The starting design was a 91-residue minibinder set against the transcriptional regulator CtsR from Streptococcus sp. DD12. Every structure and binding outcome here was computed, and nothing was measured.

Target sequence: MKNTSDSIEAYIKQLIAQTGFAEIQRSRLADDFSVVPSQINYVLKTRFNANQGYLVESKRGGGGYIRIVRVEYSDQHQLVQEVLESIGQQISQTVFMDIIQLLYERQVLTQREGTILLAATTDDILGENAASLRANMLREILQRIDRKG

Starting binder: MKKLDKELKFLFWYRVLITAKKLLEEGKKEEAKKLFKEGKKEYESKEFVLNVYDRYPEIFEKYEDPPLLTPKQLKEKAKKAEKKIEKVLKE

Binder helix 1 lay along the target from E82 to R106, helix 3 covered T94, V95 and M97, and the loop before helix 4 set L68 among I100, Y104 and L118. Throughout, residues numbered up to 74 are the binder's and higher ones are the target's. The baseline means the best design at that point.

## Trial 1: Y63, L68 and L69

The swaps were Y63->I, L68->Q and L69->F. Y63 had touched M97, L118 and T122 and hydrogen-bonded to the L118 backbone. L68 had nestled among I100, Q101, Y104, Q111, G114 and L118, while L69's backbone bonded to Q101.

Predicted binding after these swaps was sharply reduced. Q68 held no lasting contact, and I63 and F69 only grazed the target. A polar glutamine probably suited L68's largely greasy pocket poorly, though any of the swaps could have contributed.

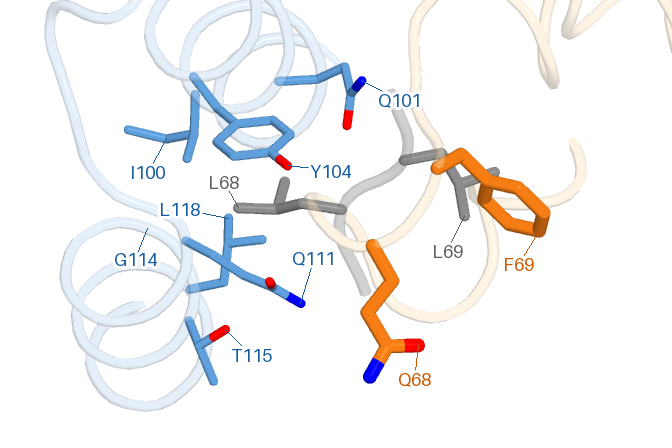
L68->Q and L69->F near target I100, Q101, Y104 and L118, with old side chains gray, new ones orange and target residues blue. Dashes in these pictures mark polar contacts in a single prediction; only those that persist from model to model count as bonds in the text.

## Trial 2: E7 and L69

E7->R reversed a helix 1 charge that had paired with R106 beside L102. L69->S changed the loop residue whose backbone bonded to Q101.

For this variant, the interface was predicted to bind about as before, and the baseline stayed. R7 kept L102 and formed a salt bridge with E105, apparently trading one partner for another. S69 kept the backbone bond, which needs no particular side chain.

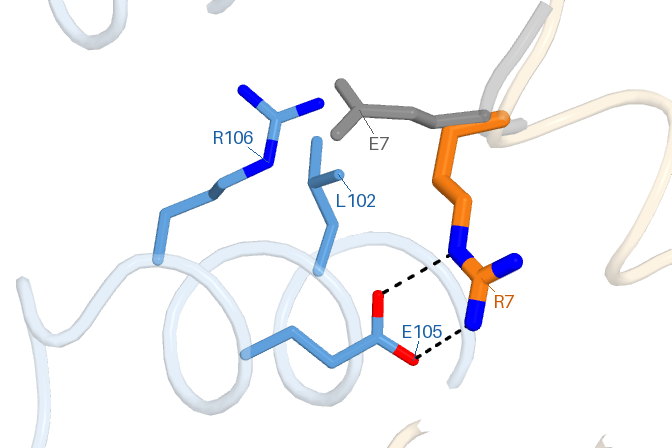
E7->R beside target L102, E105 and R106.

## Trial 3: L11

L11->F enlarged a helix 1 residue that had rested against D98 and Q101.

With this swap, binding was expected to be far poorer. F11 additionally reached L102 and E105, but L8 lost L102, and L50 lost S86 and V95. The ring may have wedged its neighbors off the target.

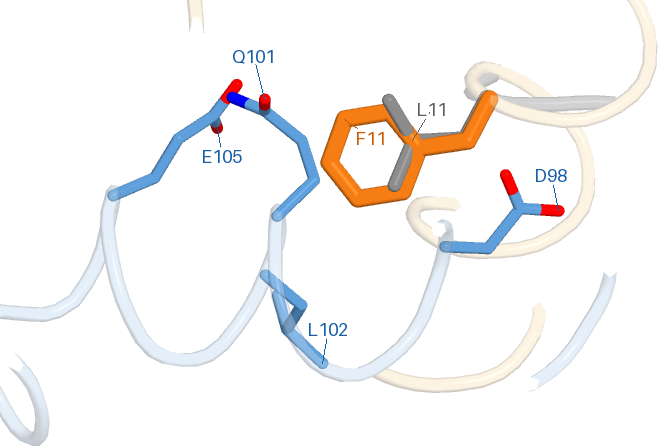
L11->F among target D98, Q101, L102 and E105.

## Trial 4: Y53 and L68

Y53->Q and L68->F came together. Y53, on helix 3, had covered T94, V95 and D98 and hydrogen-bonded to D98, while L68 had filled the pocket by Y104.

The computed call was that binding went steeply down. Q53 kept the hydrogen bond but lost the ring's packing. F68 lost L118, and its backbone bond moved from Q111 to Q101. Poorer shape matching at either site could explain the drop.

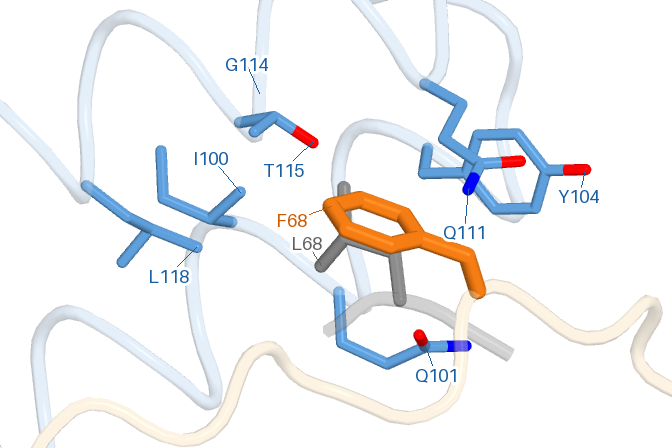
L68->F with target I100, Y104, Q111 and L118.

## Trial 5: E7

E7->L put a hydrophobic side chain where glutamate had touched L102 and paired with R106.

It greatly weakened predicted binding. L7 touched L79 and L102, but the salt bridge was gone, and L4 lost E82 and L102. Since arginine had been tolerated alongside L69->S, this position seemed to need a charged partner for either R106 or E105.

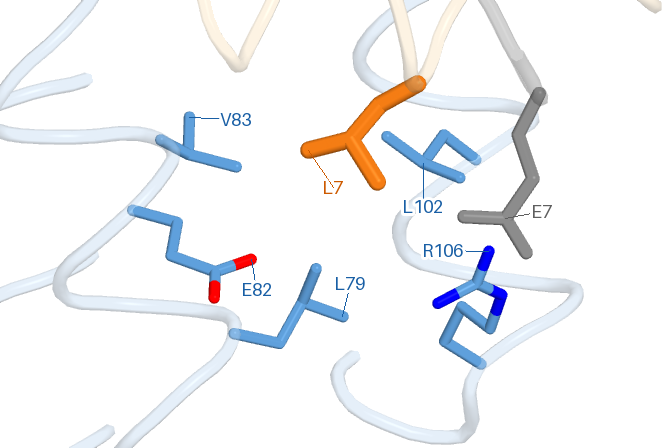
E7->L near target L79, L102 and R106.

## Trial 6: K3 and L74

The swaps were K3->V and L74->N. K3, on helix 1, had leaned on the like-charged R106, and L74, on helix 4, had touched Q101.

Modelled binding afterward was heavily reduced. The binder could not be placed reliably, so there were no contacts to explain it. Valine and asparagine are both weaker helix formers than the residues they replaced, which may have mattered.

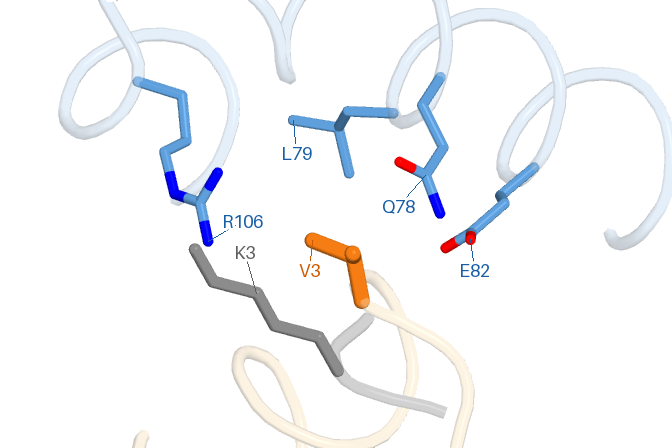
K3->V near target L79, E82 and R106.

## Trial 7: L11 and L50

L11->Y and L50->Y replaced the leucine against D98 and Q101 and the helix 3 leucine against S86 and V95.

This variant was predicted to bind far worse, and its position on the target was uncertain. Crowding at 11 would fit the phenylalanine result, but L50->Y could have shared the blame.

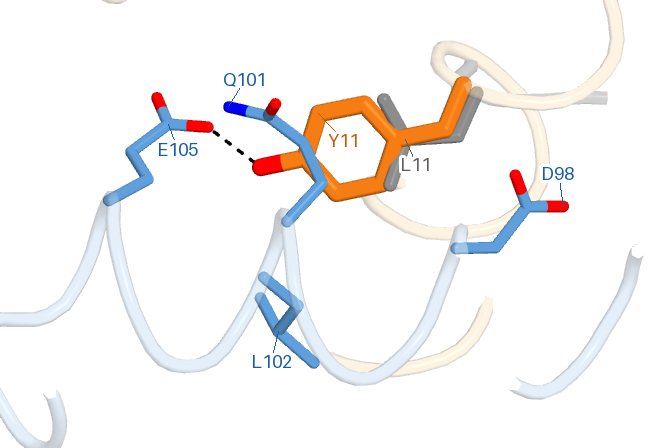
L11->Y with target D98, Q101, L102 and E105.

## Trial 8: L4, L68 and K72

This trial combined L4->A, L68->I and K72->E. L4, on helix 1, had touched E82, V83 and L102. L68 had occupied its pocket, and K72, on helix 4, had made no lasting contact.

Binding was expected to be poorer. A4 touched E82 and bonded to it through the backbone, while K2 gained a salt bridge to E85 and D5 a hydrogen bond to S86. I68 lost I100 and Q101, and E72 stayed clear. Isoleucine's earlier branching may have fitted the pocket less well, though that swap was not isolated.

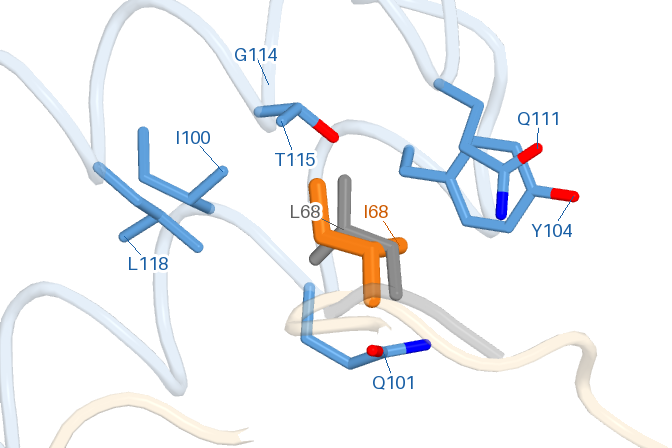
L68->I with target I100, Q101, Y104 and L118.

## Trial 9: E47, P57 and E61

The swaps were E47->K in a loop, and P57->D and E61->K on helix 3. Neither E47 nor P57 had engaged the target, and E61 had only brushed Q93 and M97.

The predicted call was that binding went up, and all three swaps entered the baseline. D57 hydrogen-bonded to S92, K61 touched Q93 and paired with D123, and K47 stayed clear. L11 also picked up L102. The new polar pairs plausibly helped, as might removing a proline from a helix, but the credit could not be divided.

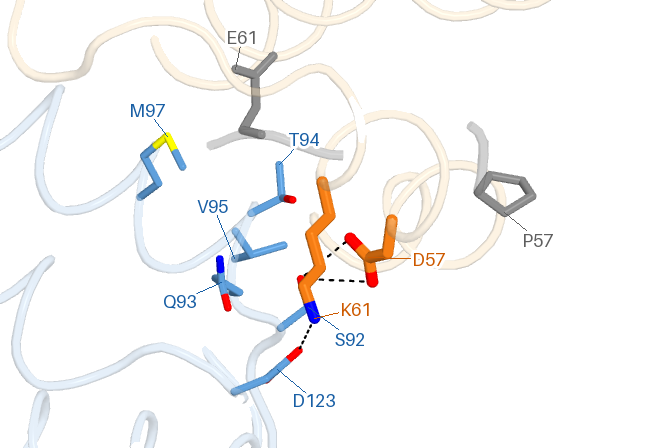
E61->K and P57->D near target S92, Q93 and D123.

## Trial 10: L11

L11->V shortened the side chain that now touched D98, Q101 and L102.

This weakened predicted binding. V11 kept D98 and Q101 but fell short of L102. With phenylalanine apparently too large and valine too small, the site seemed sized for leucine.

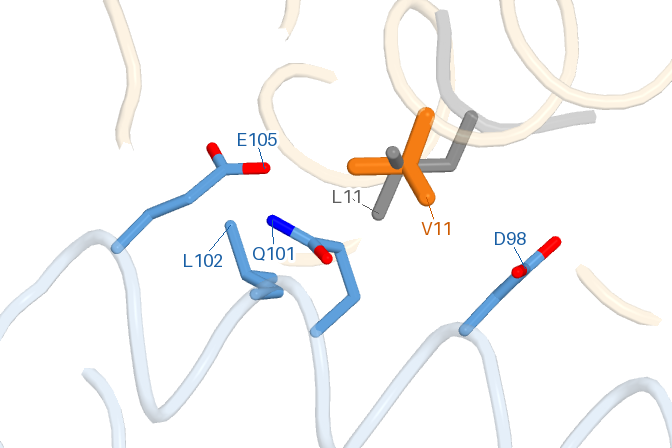
L11->V among target D98, Q101 and L102.

## Trial 11: P67

P67->K replaced a loop proline that had rested on L118.

Predicted binding after the swap was improved, and K67 joined the baseline. The lysine only skimmed M97 and Q101, so its own contacts explained little. E64 gained a hydrogen bond to T94, and L68 traded its backbone bond to Q101 for packing against that residue. Removing proline's constraint perhaps let the loop settle better.

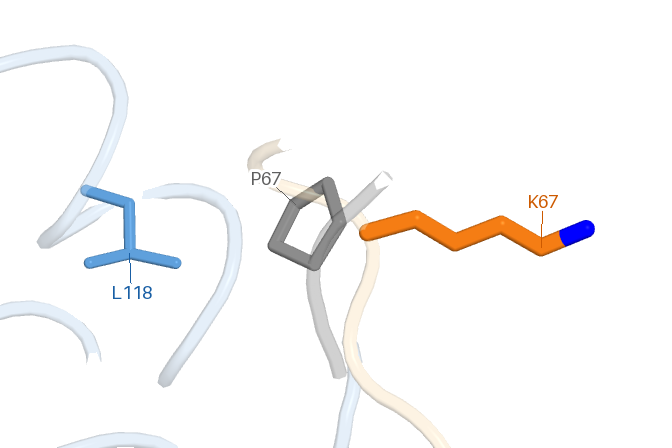
P67->K beside target L118.

## Trial 12: D65

D65->E lengthened a loop residue that had just brushed M97.

The variant was predicted to bind worse. E65 still only brushed M97, while K61 lost Q93 and L74 lost E105. The contacts offered no clear cause, though aspartate may have supported the loop's shape better.

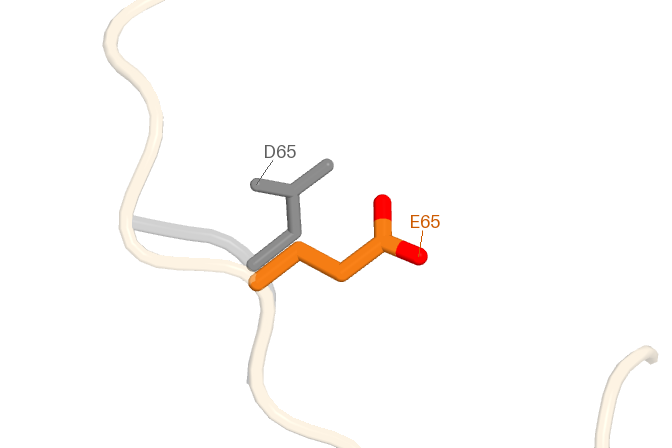
D65->E, with no target residue close enough to be drawn.

## Trial 13: K3 and L50

K3->N removed a positive charge near R106, and L50->G removed the side chain covering S86 and V95.

With both made, binding was expected to be poorer. N3 touched E82, while G50 no longer engaged the target. Lost hydrophobic cover and a floppier helix 3 probably outweighed any relief of repulsion.

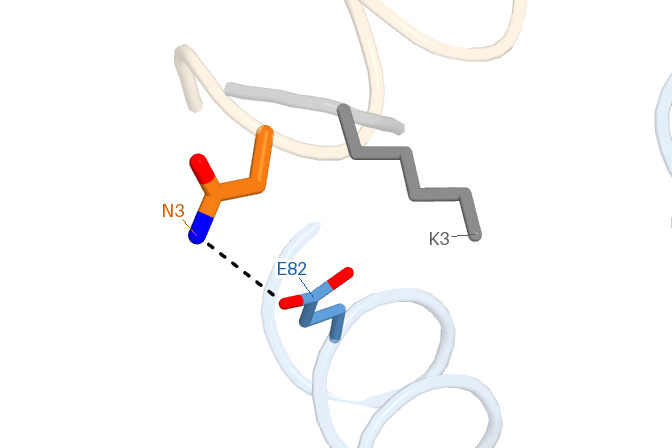
K3->N beside target E82, with the old binder laid onto the new pose.

## Trial 14: L4 and F10

Both swaps, L4->A and F10->R, were on helix 1. L4 had touched E82, V83 and L102, while F10 had no settled contact.

The computed call was that binding went up, and both entered the baseline. R10 formed a salt bridge with E105. As in trial 8, A4 bonded to E82 through its backbone and K2 paired with E85, suggesting that alanine let the start of the helix settle closer. L4->A had also appeared in that losing trial, and neither swap was tested alone.

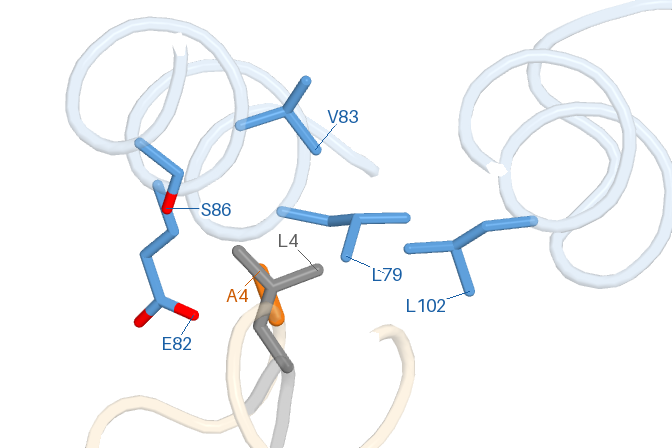
L4->A near target E82, V83 and L102.

## Trial 15: L11, L68 and L69

The swaps were L11->M, L68->H and L69->M. L11 had touched D98, Q101 and L102, L68 had filled its pocket, now including M97, and L69's backbone had bonded to Q101.

Together they greatly weakened predicted binding. M11 kept only D98, H68 kept only M97 and L118, and M69 lost the backbone bond. R10's salt bridge also disappeared. Disturbing helix 1 and the loop together probably loosened the whole interface.

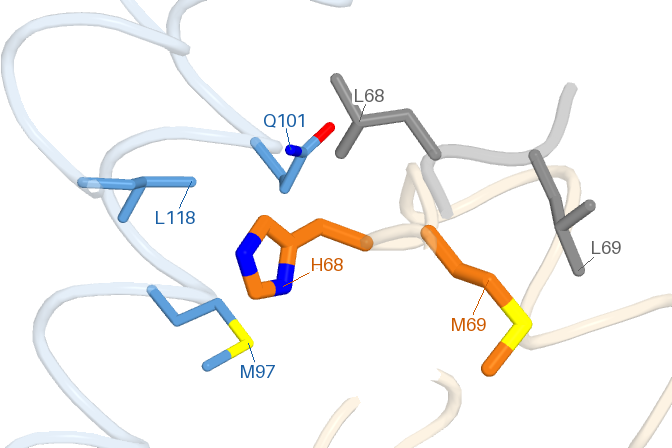
L68->H and L69->M near target M97, Q101 and L118, with the old binder laid onto the new pose.

## Trial 16: K2 and Y53

K2->Y replaced an N-terminal lysine that had touched E82 and paired with E85. Y53->W enlarged the ring over T94, V95 and D98.

Modelled binding afterward was reduced. W53 kept the tyrosine's contacts, including the D98 hydrogen bond, and Y2 touched E82 and hydrogen-bonded to E85. Giving up the salt bridge was a plausible cost, though tryptophan's bulk could not be ruled out.

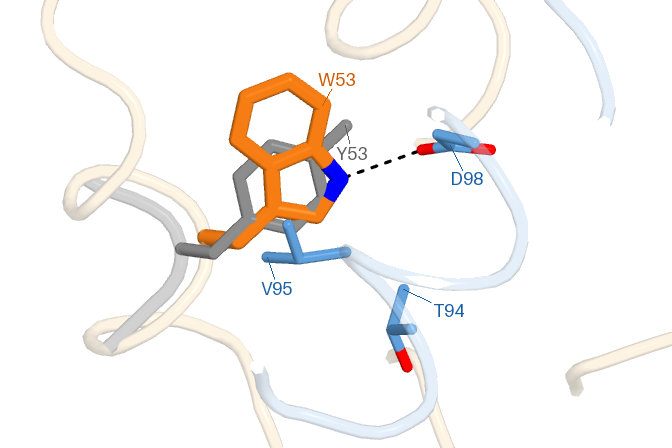
Y53->W against target T94, V95 and D98.

## Trial 17: E7, L8 and L11

E7->N, L8->P and L11->E all changed helix 1. E7 had paired with R106, L8 had touched I99 and L102, and L11 had touched D98, Q101 and L102.

This variant was predicted to bind far worse, and no dependable placement emerged. Proline probably disrupted the helix, glutamate would have faced the like-charged D98, and asparagine could not form a salt bridge.

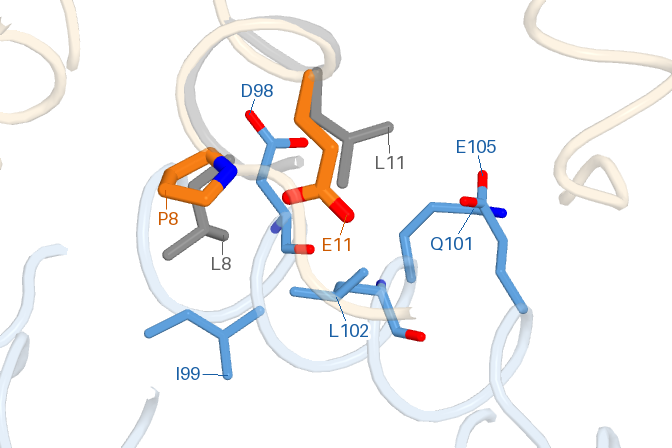
L11->E and L8->P near target D98, I99 and L102, with the variant laid onto the earlier design's pose.

## Trial 18: L50 and Y53

The swaps were L50->E and Y53->F. L50 had covered S86, I87 and V95, and Y53 had lain over T94, V95 and D98, hydrogen-bonding to D98.

With these made, binding was expected to be far poorer. E50 only grazed S86 and Q90, and F53 kept just V95. A charge at a greasy patch and the missing hydroxyl likely both hurt.

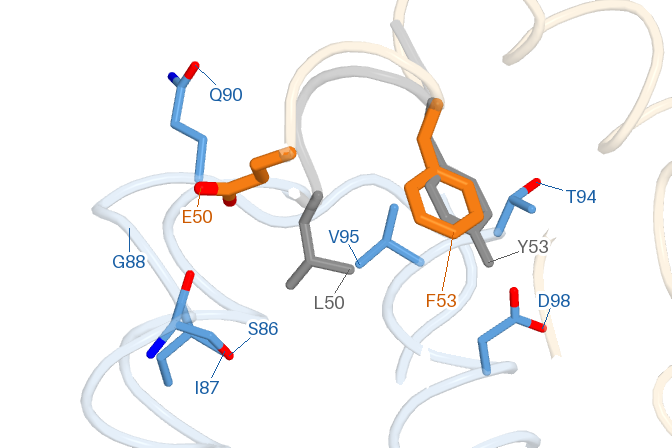
Y53->F and L50->E near target S86, I87, V95 and D98.

## What the target wanted

The best design came from trial 14 and carried L4->A, F10->R, E47->K, P57->D, E61->K and P67->K. Its interface was modelled with confidence, and it was predicted to bind far better than the start.

Final binder: MKKADKELKRLFWYRVLITAKKLLEEGKKEEAKKLFKEGKKEYESKKFVLNVYDRYDEIFKKYEDPKLLTPKQLKEKAKKAEKKIEKVLKE

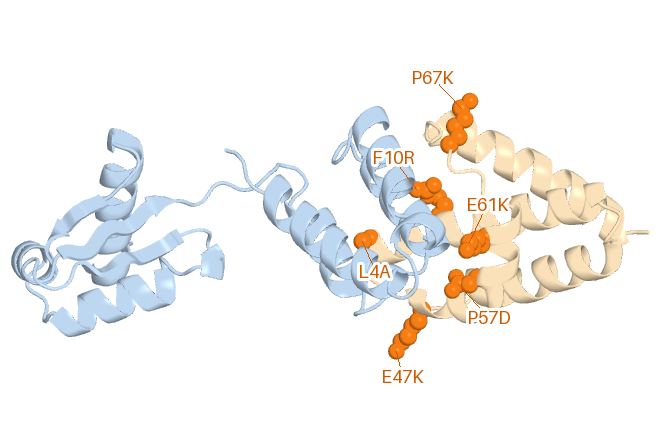
The final complex, with the target pale blue, the binder pale orange and side chains that differ from the start as orange spheres.

The predictions favored a core of closely fitting leucines: L8 and L11 against L102, L50 over I87 and V95, and L68 in the pocket by I100, Y104 and L118. Beside them, position 53 seemed to need a ring that could also donate a hydrogen bond to D98, the partner of R15. The evidence was cleanest at 11, since swaps at the other core positions always came with companions.

Around that core, the predictions favored complementary polar residues: K2 for E85, E7 for R106, R10 for E105, D57 for S92 and K61 for D123. They also favored lysine over proline at 67 and aspartate over glutamate at 65, while alanine at 4 accompanied new backbone bonds to E82. The changes they argued against were resizing L11, making position 7 hydrophobic and, less certainly, putting polar side chains at 50 or 68 or proline in helix 1.